User: The target is a DUF3168 domain-containing protein from Bacteroidota.

Target sequence: MVIQHSTFNIQHSQIMIGKTITTILNSDASITADVADRIYPISSLAEGTPSIYYIIKFLQGNVKNGLGNAEWEITIMTMCNDYDSAWDLSFRIKEAFEMKLSQMVGTVKIVNVKDVTIEDEFEFNANETFGTLIKIRLKTNTLTA

Starting binder: MSKEEIKEDLEKIQKAIDEGNDEEAYKIAKKLSGDNKYLAIPIVQFLKAYGPELIDTIAEQLS

In silico complex, binder last:
Amino acid sequence: MVIQHSTFNIQHSQIMIGKTITTILNSDASITADVADRIYPISSLAEGTPSIYYIIKFLQGNVKNGLGNAEWEITIMTMCNDYDSAWDLSFRIKEAFEMKLSQMVGTVKIVNVKDVTIEDEFEFNANETFGTLIKIRLKTNTLTA
Amino acid sequence: MSKEEIKEDLEKIQKAIDEGNDEEAYKIAKKLSGDNKYLAIPIVQFLKAYGPELIDTIAEQLS
């Protein structure tokens, strides 16, 4: 069974959260010094390293027309040219989100930033690409569209 | 591609990962991504780390 209006409202809220995530990351000079504008959802436009990828999963909430309280599981991947750079970038991402606790990012209030953990690392193609995986539990309240 | 078609490919990638066949997983992901390694690598690595719980979400973002 498909709950049509709930799915539509969640998708609207996800768009707002995608903008929130990119705003948080783009506002941190230590992050943009490395990745410039290479901050991507999982999409066909991704190009280059160092870069950041993100996935947004709705966990729960009471959202209507993109507004209201929601809790999200945000999964972030760094991709870098060396191991130390990948880990350093992941710590900057962790700090950037933690510093937004109780603050407004645009029209979205960051109500809580939970369980920001750097959970895994990887190497691809023998010393060419390194990455980290970060999971963030984010509670938000979207106050206006 | 529809979300359902993408989900089928992601499930094949996950099956390859679960079987320890990383080469097959990347082959499928490379094809799904239009030969874009900057998308293929994240797809495989997200699935390796988090398993099938992200398939629906990734398919939605790719569709």

The structures and binding effects here, however plausible, are predicted rather than measured. What do the binder edits Pro42Tyr and Leu62Val do?

Model: Predicted affinity falls sharply. In the binder's third helix, Tyr42 adds hydrogen bonds to target Ser51, but binder Tyr38 loses its backbone bond to target Tyr53, suggesting that the bulky ring shifts the helix. Val62, in the fourth helix, still meets target Ile42.

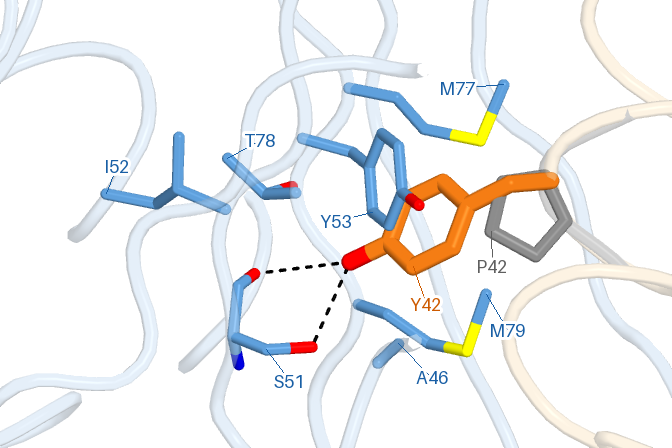
Pro42Tyr near target Ser51, Tyr53 and Met77, with the old side chain gray, the new one orange and target residues blue. In every panel, a dashed line is a polar contact in that particular model; only those that persist from model to model count as bonds in the text.

User: What about Tyr50His with Leu62Arg?

Model: The modelled interface deteriorates badly against the start. His50 bonds to target Glu73 and Thr75 but gives up tyrosine's contacts with Glu119, Leu133 and Lys135. Arg62 replaces nonpolar packing against target Ile42 with a backbone hydrogen bond, possibly a poor exchange.

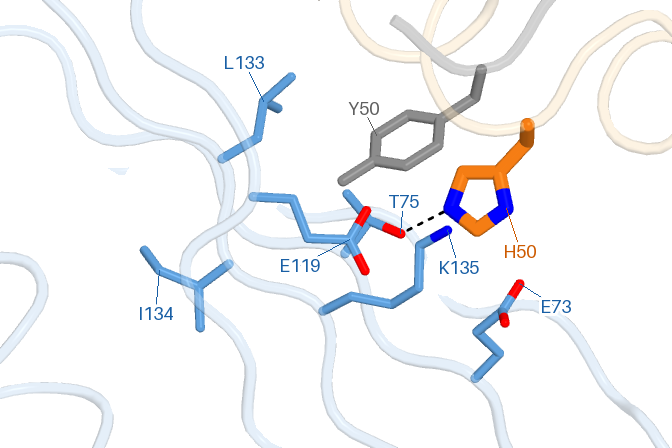
Tyr50His near target Glu73, Thr75 and Leu133.

User: And Tyr26Phe, Phe46Ala and Ala49Arg?

Model: Predicted affinity falls far below the start's, and the binder cannot be placed reliably. Phe46 had touched a broad, largely hydrophobic patch including target Ile42, Ile55, Met77 and Leu133. Losing that ring is a plausible cause, though the edits are not separated.

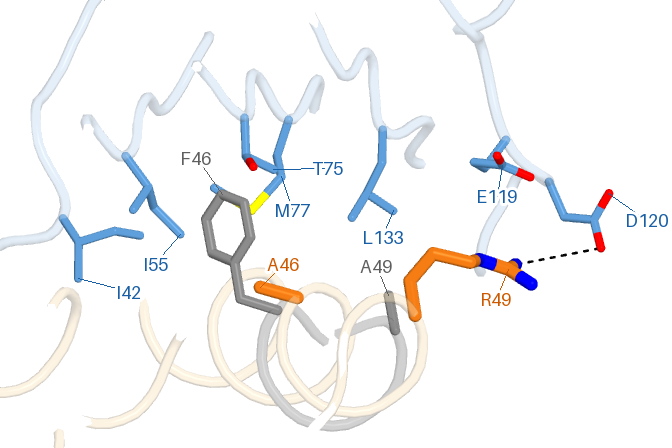
Phe46Ala and Ala49Arg near target Ile55, Met77 and Leu133.

User: How do Pro42Ala and Tyr50Asn fare?

Model: Predicted affinity rises, making this variant the running best. Ala42 stays against target Tyr53 and Met77, and alanine generally suits a helix better than proline. Asn50 trades the ring's contacts for a hydrogen bond to target Thr75. Either edit could supply the gain.

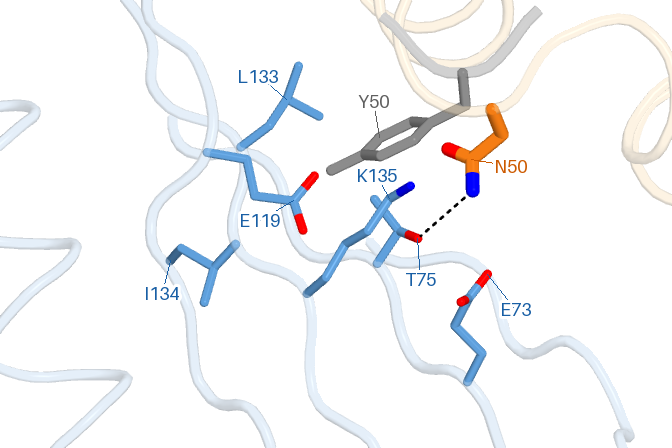
Tyr50Asn near target Thr75, Leu133 and Lys135.

User: From there, what do Tyr26Asn and Lys37Gln do?

Model: Predicted affinity is essentially unchanged, so neither is kept. Both positions largely let go of target Phe124, and Lys37's salt bridge to target Glu128 disappears. Those contacts seem dispensable, although new packing between binder Ile58 and target Ile42 may compensate.

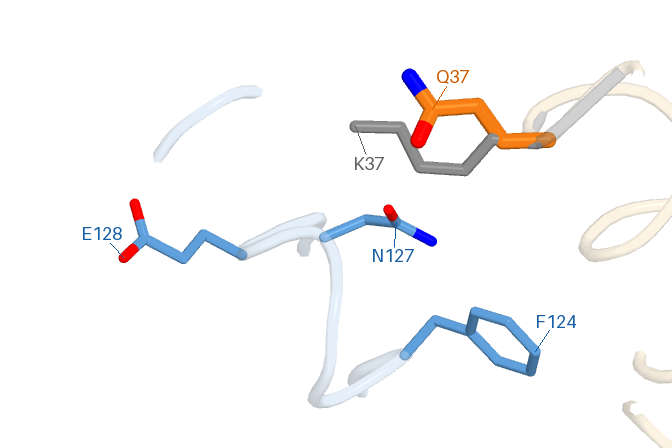
Lys37Gln near target Phe124 and Glu128.

User: What happens with Tyr26Gly and Ala49Leu?

Model: The modelled interface deteriorates severely. Gly26 leaves target Phe124 and may loosen the binder's second helix. Leu49 reaches target Asp120 but loses alanine's backbone bond to target Lys135, so the extra bulk may disturb how the third helix sits.

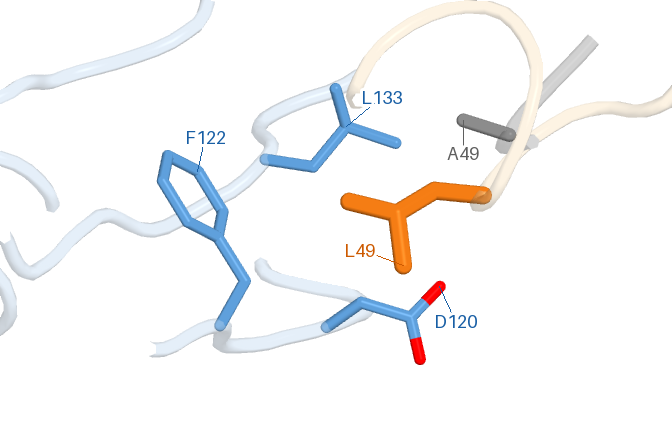
Ala49Leu near target Asp120 and Leu133.

User: And Tyr38Ser, Ala42His and Gln61Asn?

Model: Predicted affinity falls steeply, with no dependable bound structure. Serine presumably cannot replace Tyr38's packing along the target's Glu47 to Thr49 loop, and histidine may crowd target Tyr53 and Met77. The effect of shortening Gln61, previously against target Ile42, is unclear.

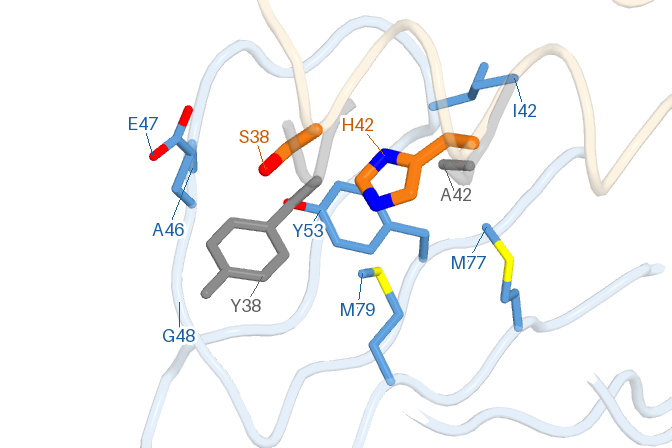
Tyr38Ser and Ala42His near target Glu47, Tyr53 and Met77.

User: What about Leu39Val with Ile41Lys?

Model: There is a large fall in predicted affinity. Ile41 had covered target Met79, Phe122, Phe124 and Thr129, whereas Lys41 retains only Phe124; a charge probably suits this greasy patch poorly. The shorter Val39 also loses its packing against target Ser43.

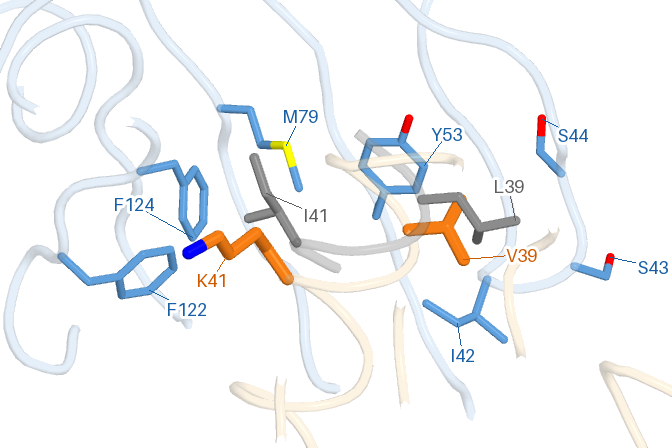
Ile41Lys and Leu39Val near target Ser43, Met79, Phe122 and Phe124.

User: How about Gln45Glu, Ile58Asp and Leu62Phe?

Model: The modelled interface deteriorates drastically, leaving the binder's placement uncertain. Gln45 had rested on target Met77 and Phe122, and Ile58 on target Ile55, so these edits may bury negative charges against nonpolar groups. Phe62 adds bulk where leucine met target Ile42.

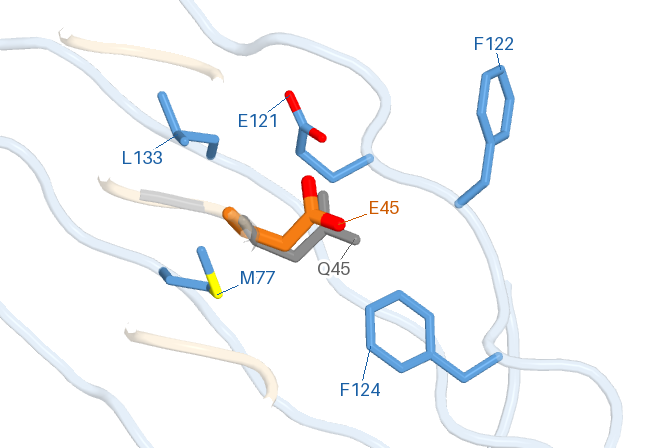
Gln45Glu near target Met77, Glu121 and Phe122.

User: What comes of Leu39Val, Glu53Arg and Leu62Ser?

Model: Predicted affinity falls. Val39 and Ser62 only graze the target loop around Ile42, where both leucines had packed, which may explain the loss. Reversing the charge at binder position 53 swaps a salt bridge with target Lys57 for one with Glu73, near the target's positive Lys135.

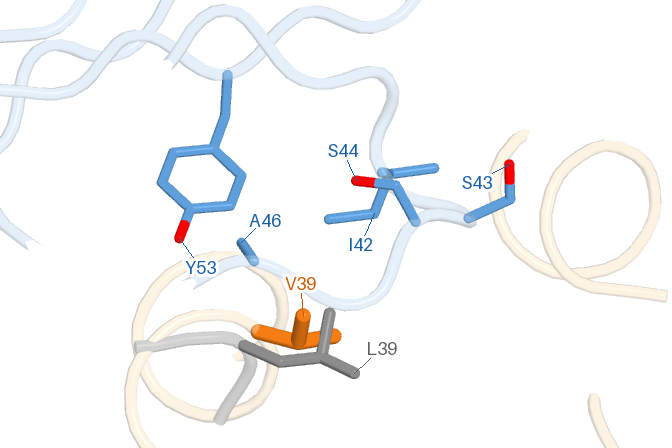
Leu39Val near target Ile42, Ser43 and Ser44.

User: And Phe46Asn with Ala49Tyr?

Model: Predicted affinity falls a long way. Of the broad patch under Phe46, Asn46 keeps only target Ile55. Tyr49 gains a hydrogen bond to target Glu119, but that apparently cannot make up for the lost aromatic packing, and its own bulk may contribute.

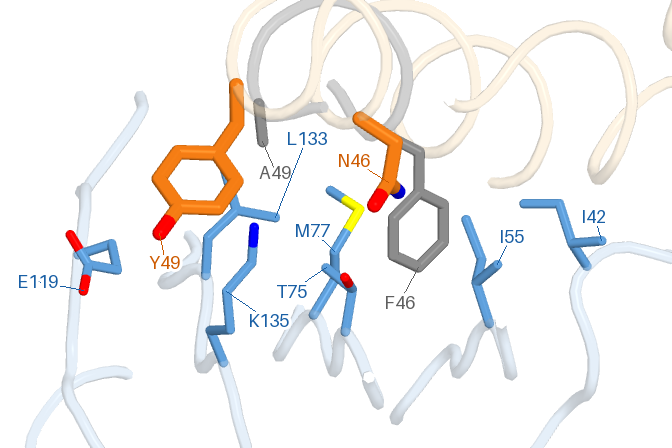
Phe46Asn and Ala49Tyr near target Ile55, Met77 and Glu119.

User: What do Ala49Lys and Leu62Ile do?

Model: The modelled interface deteriorates. Lys49 forms a salt bridge with target Glu119 but loses the backbone bond to target Lys135, while Ile62 merely brushes target Ile42. The new charge pair seems not to repay those losses.

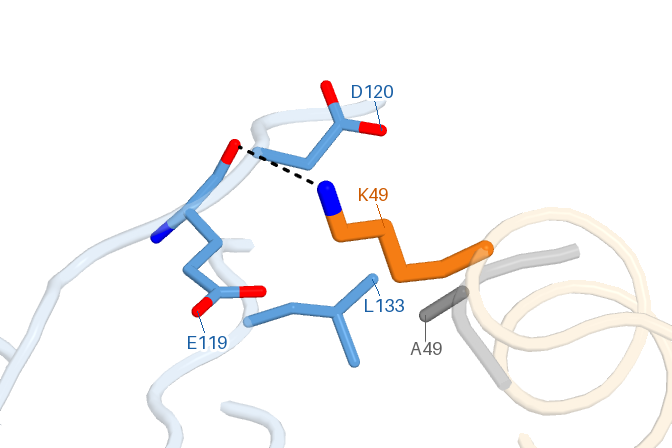
Ala49Lys near target Glu119, Asp120 and Leu133.

User: What about Gln45Phe with Leu62Phe?

Model: Predicted affinity falls sharply. Both rings add contacts, Phe45 with target Leu133 and Phe62 with target Ser43. However, binder Ala49 loses its bond to target Lys135, and binder Leu54 leaves target Ile55, suggesting that the larger side chains displace their neighbours.

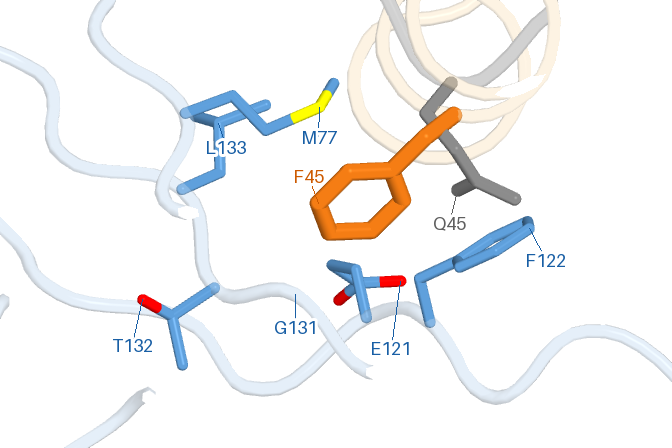
Gln45Phe near target Met77, Phe122 and Leu133.

User: How do Leu54Ile and Thr57Asp fare?

Model: The modelled interface improves, and both edits join the running best. In the fourth helix, Ile54 keeps target Ile55 and adds Lys57, while Asp57 settles against target Ile55, which threonine only skimmed. Its negative charge may also suit target Lys57, although that lysine's salt bridge to binder Glu53 is lost.

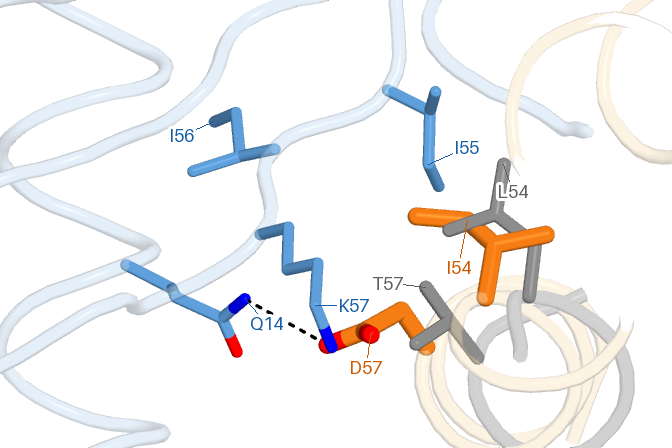
Thr57Asp and Leu54Ile near target Ile55 and Lys57.

User: And Leu10Val, Glu60Gln and Leu62Met?

Model: Predicted affinity rises, so all three carry forward. Flexible, nonpolar Met62 preserves packing against target Ile42, which binder Ile58 now also reaches. Gln60 loses glutamate's hydrogen bond to target Gln11, and position 10, in the first helix, has no lasting target contact either way. These contacts do not clearly explain the gain.

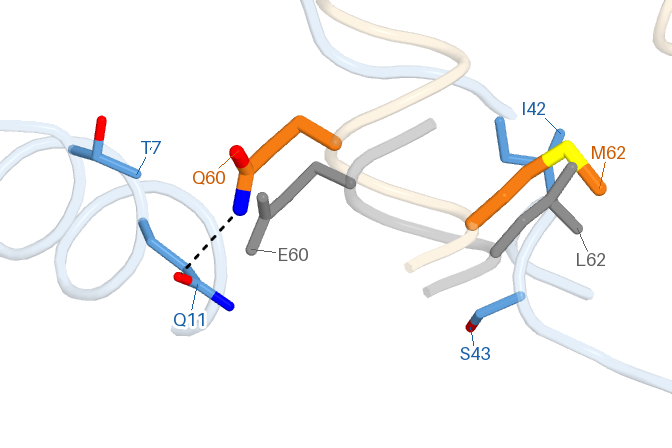
Glu60Gln and Leu62Met near target Gln11 and Ile42.

User: What happens with Asn36Ser and Gln61Ser?

Model: Predicted affinity falls. Asn36, in a binder loop, had bonded to the backbone of target Leu45 and Ala46, and Gln61 to target Gln14 and the Ile56 backbone. The serines make none of these bonds, probably for lack of reach.

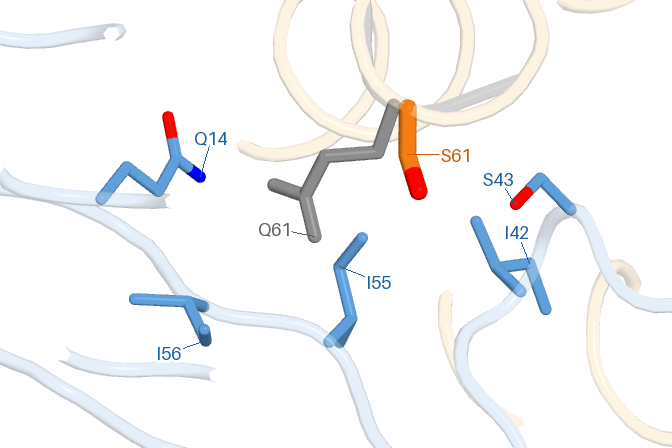
Gln61Ser near target Gln14, Ile42 and Ile56.

User: What about Ser33Gly with Gln61Asn?

Model: The modelled interface deteriorates greatly. Asn61 keeps the bond to the target's Ile56 backbone but loses target Gln14, again suggesting that length matters. Gly33, like serine, hardly meets target Leu45, so any cost there may come from a less stable second helix.

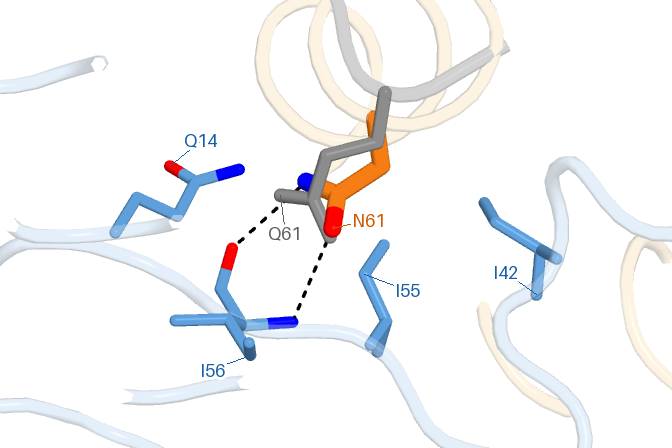
Gln61Asn near target Gln14, Ile55 and Ile56.

User: And Ile41Pro with Gln45Phe?

Model: Predicted affinity falls with this pair. Pro41 keeps target Phe124 but loses Met77, Met79 and Phe122, and may strain the helix. Phe45 holds target Met77 and Phe122 and exchanges Leu133 for Phe124, apparently without replacing what isoleucine supplied.

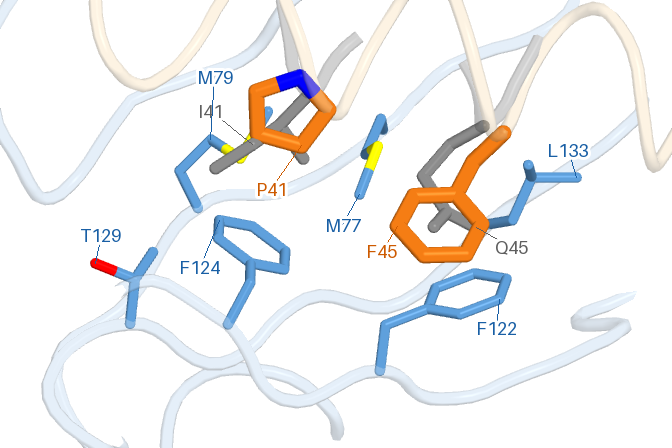
Gln45Phe and Ile41Pro near target Met77, Met79, Phe122 and Phe124.

User: What do Tyr38Trp and Glu53Arg do?

Model: The modelled interface improves, giving a new running best. Trp38 retains target Tyr53 and Met79, leaves Thr49, and spreads its larger ring across Ala46, Glu47 and Gly48. Arg53 adds a salt bridge to target Glu73, despite nearby Lys135. Glu53Arg also appears in an earlier losing variant, so its own contribution is uncertain.

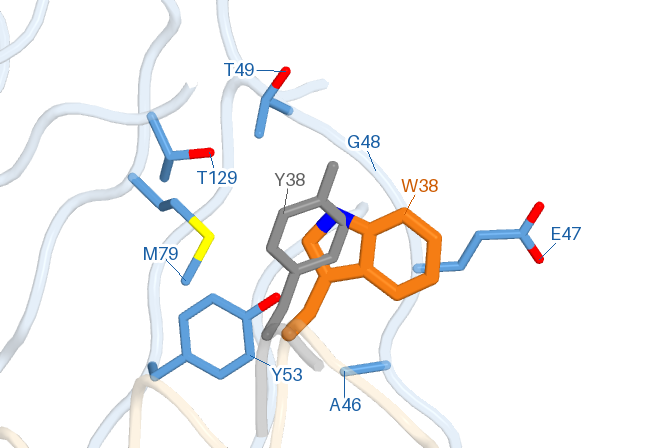
Tyr38Trp near target Ala46, Glu47, Gly48, Tyr53 and Met79.

User: Which design is best overall?

Model: That last variant, whose predicted affinity is far above the start's and whose interface is modelled with confidence. It carries Leu10Val, Tyr38Trp, Pro42Ala, Tyr50Asn, Glu53Arg, Leu54Ile, Thr57Asp, Glu60Gln and Leu62Met.

Final binder: MSKEEIKEDVEKIQKAIDEGNDEEAYKIAKKLSGDNKWLAIAIVQFLKANGPRIIDDIAQQMS

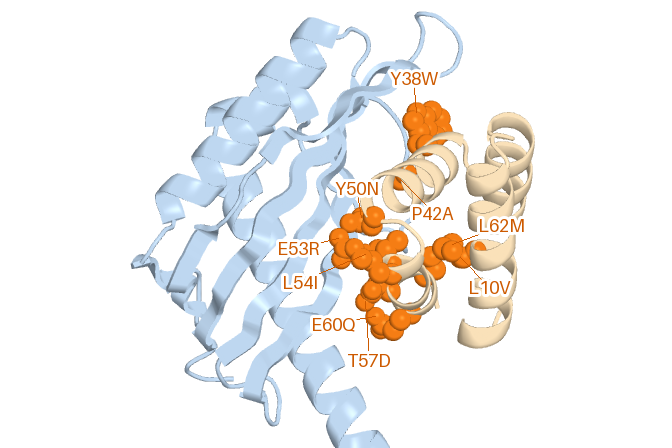
The final complex, with the target pale blue, the binder pale orange and side chains that differ from the start as orange spheres.

User: What does this target want from a binder?

Model: The predictions favor a hydrophobic face laid across the target's strands, though every variant combines edits, so preferences at single positions are inferences. In the binder's third helix, aromatic Phe46 covers the patch around target Ile55, Met77 and Leu133, Ile41 covers target Met79, Phe122 and Phe124, and a large ring at position 38 lies along the Ala46 to Gly48 target loop. Small alanines suit binder positions 42 and 49, and neutral glutamine suits 45. Binder Leu39, Ile54, Ile58 and Met62 supply nonpolar packing around target Ile42 and Ile55.

At the edges, the predictions favor polar side chains of suitable reach: binder Asn36 to the target's Ala46 backbone, Asn50 to target Thr75 and Lys135, and Gln61 to target Gln14 and Ile56. In the final model, binder Arg53 and Asp57 pair with target Glu73 and Lys57, respectively.

They disfavor shrinking binder residues 39, 46 or 61, adding bulk at 42, 45 or 49, placing charges against the hydrophobic patches, and introducing glycine or proline into the helices.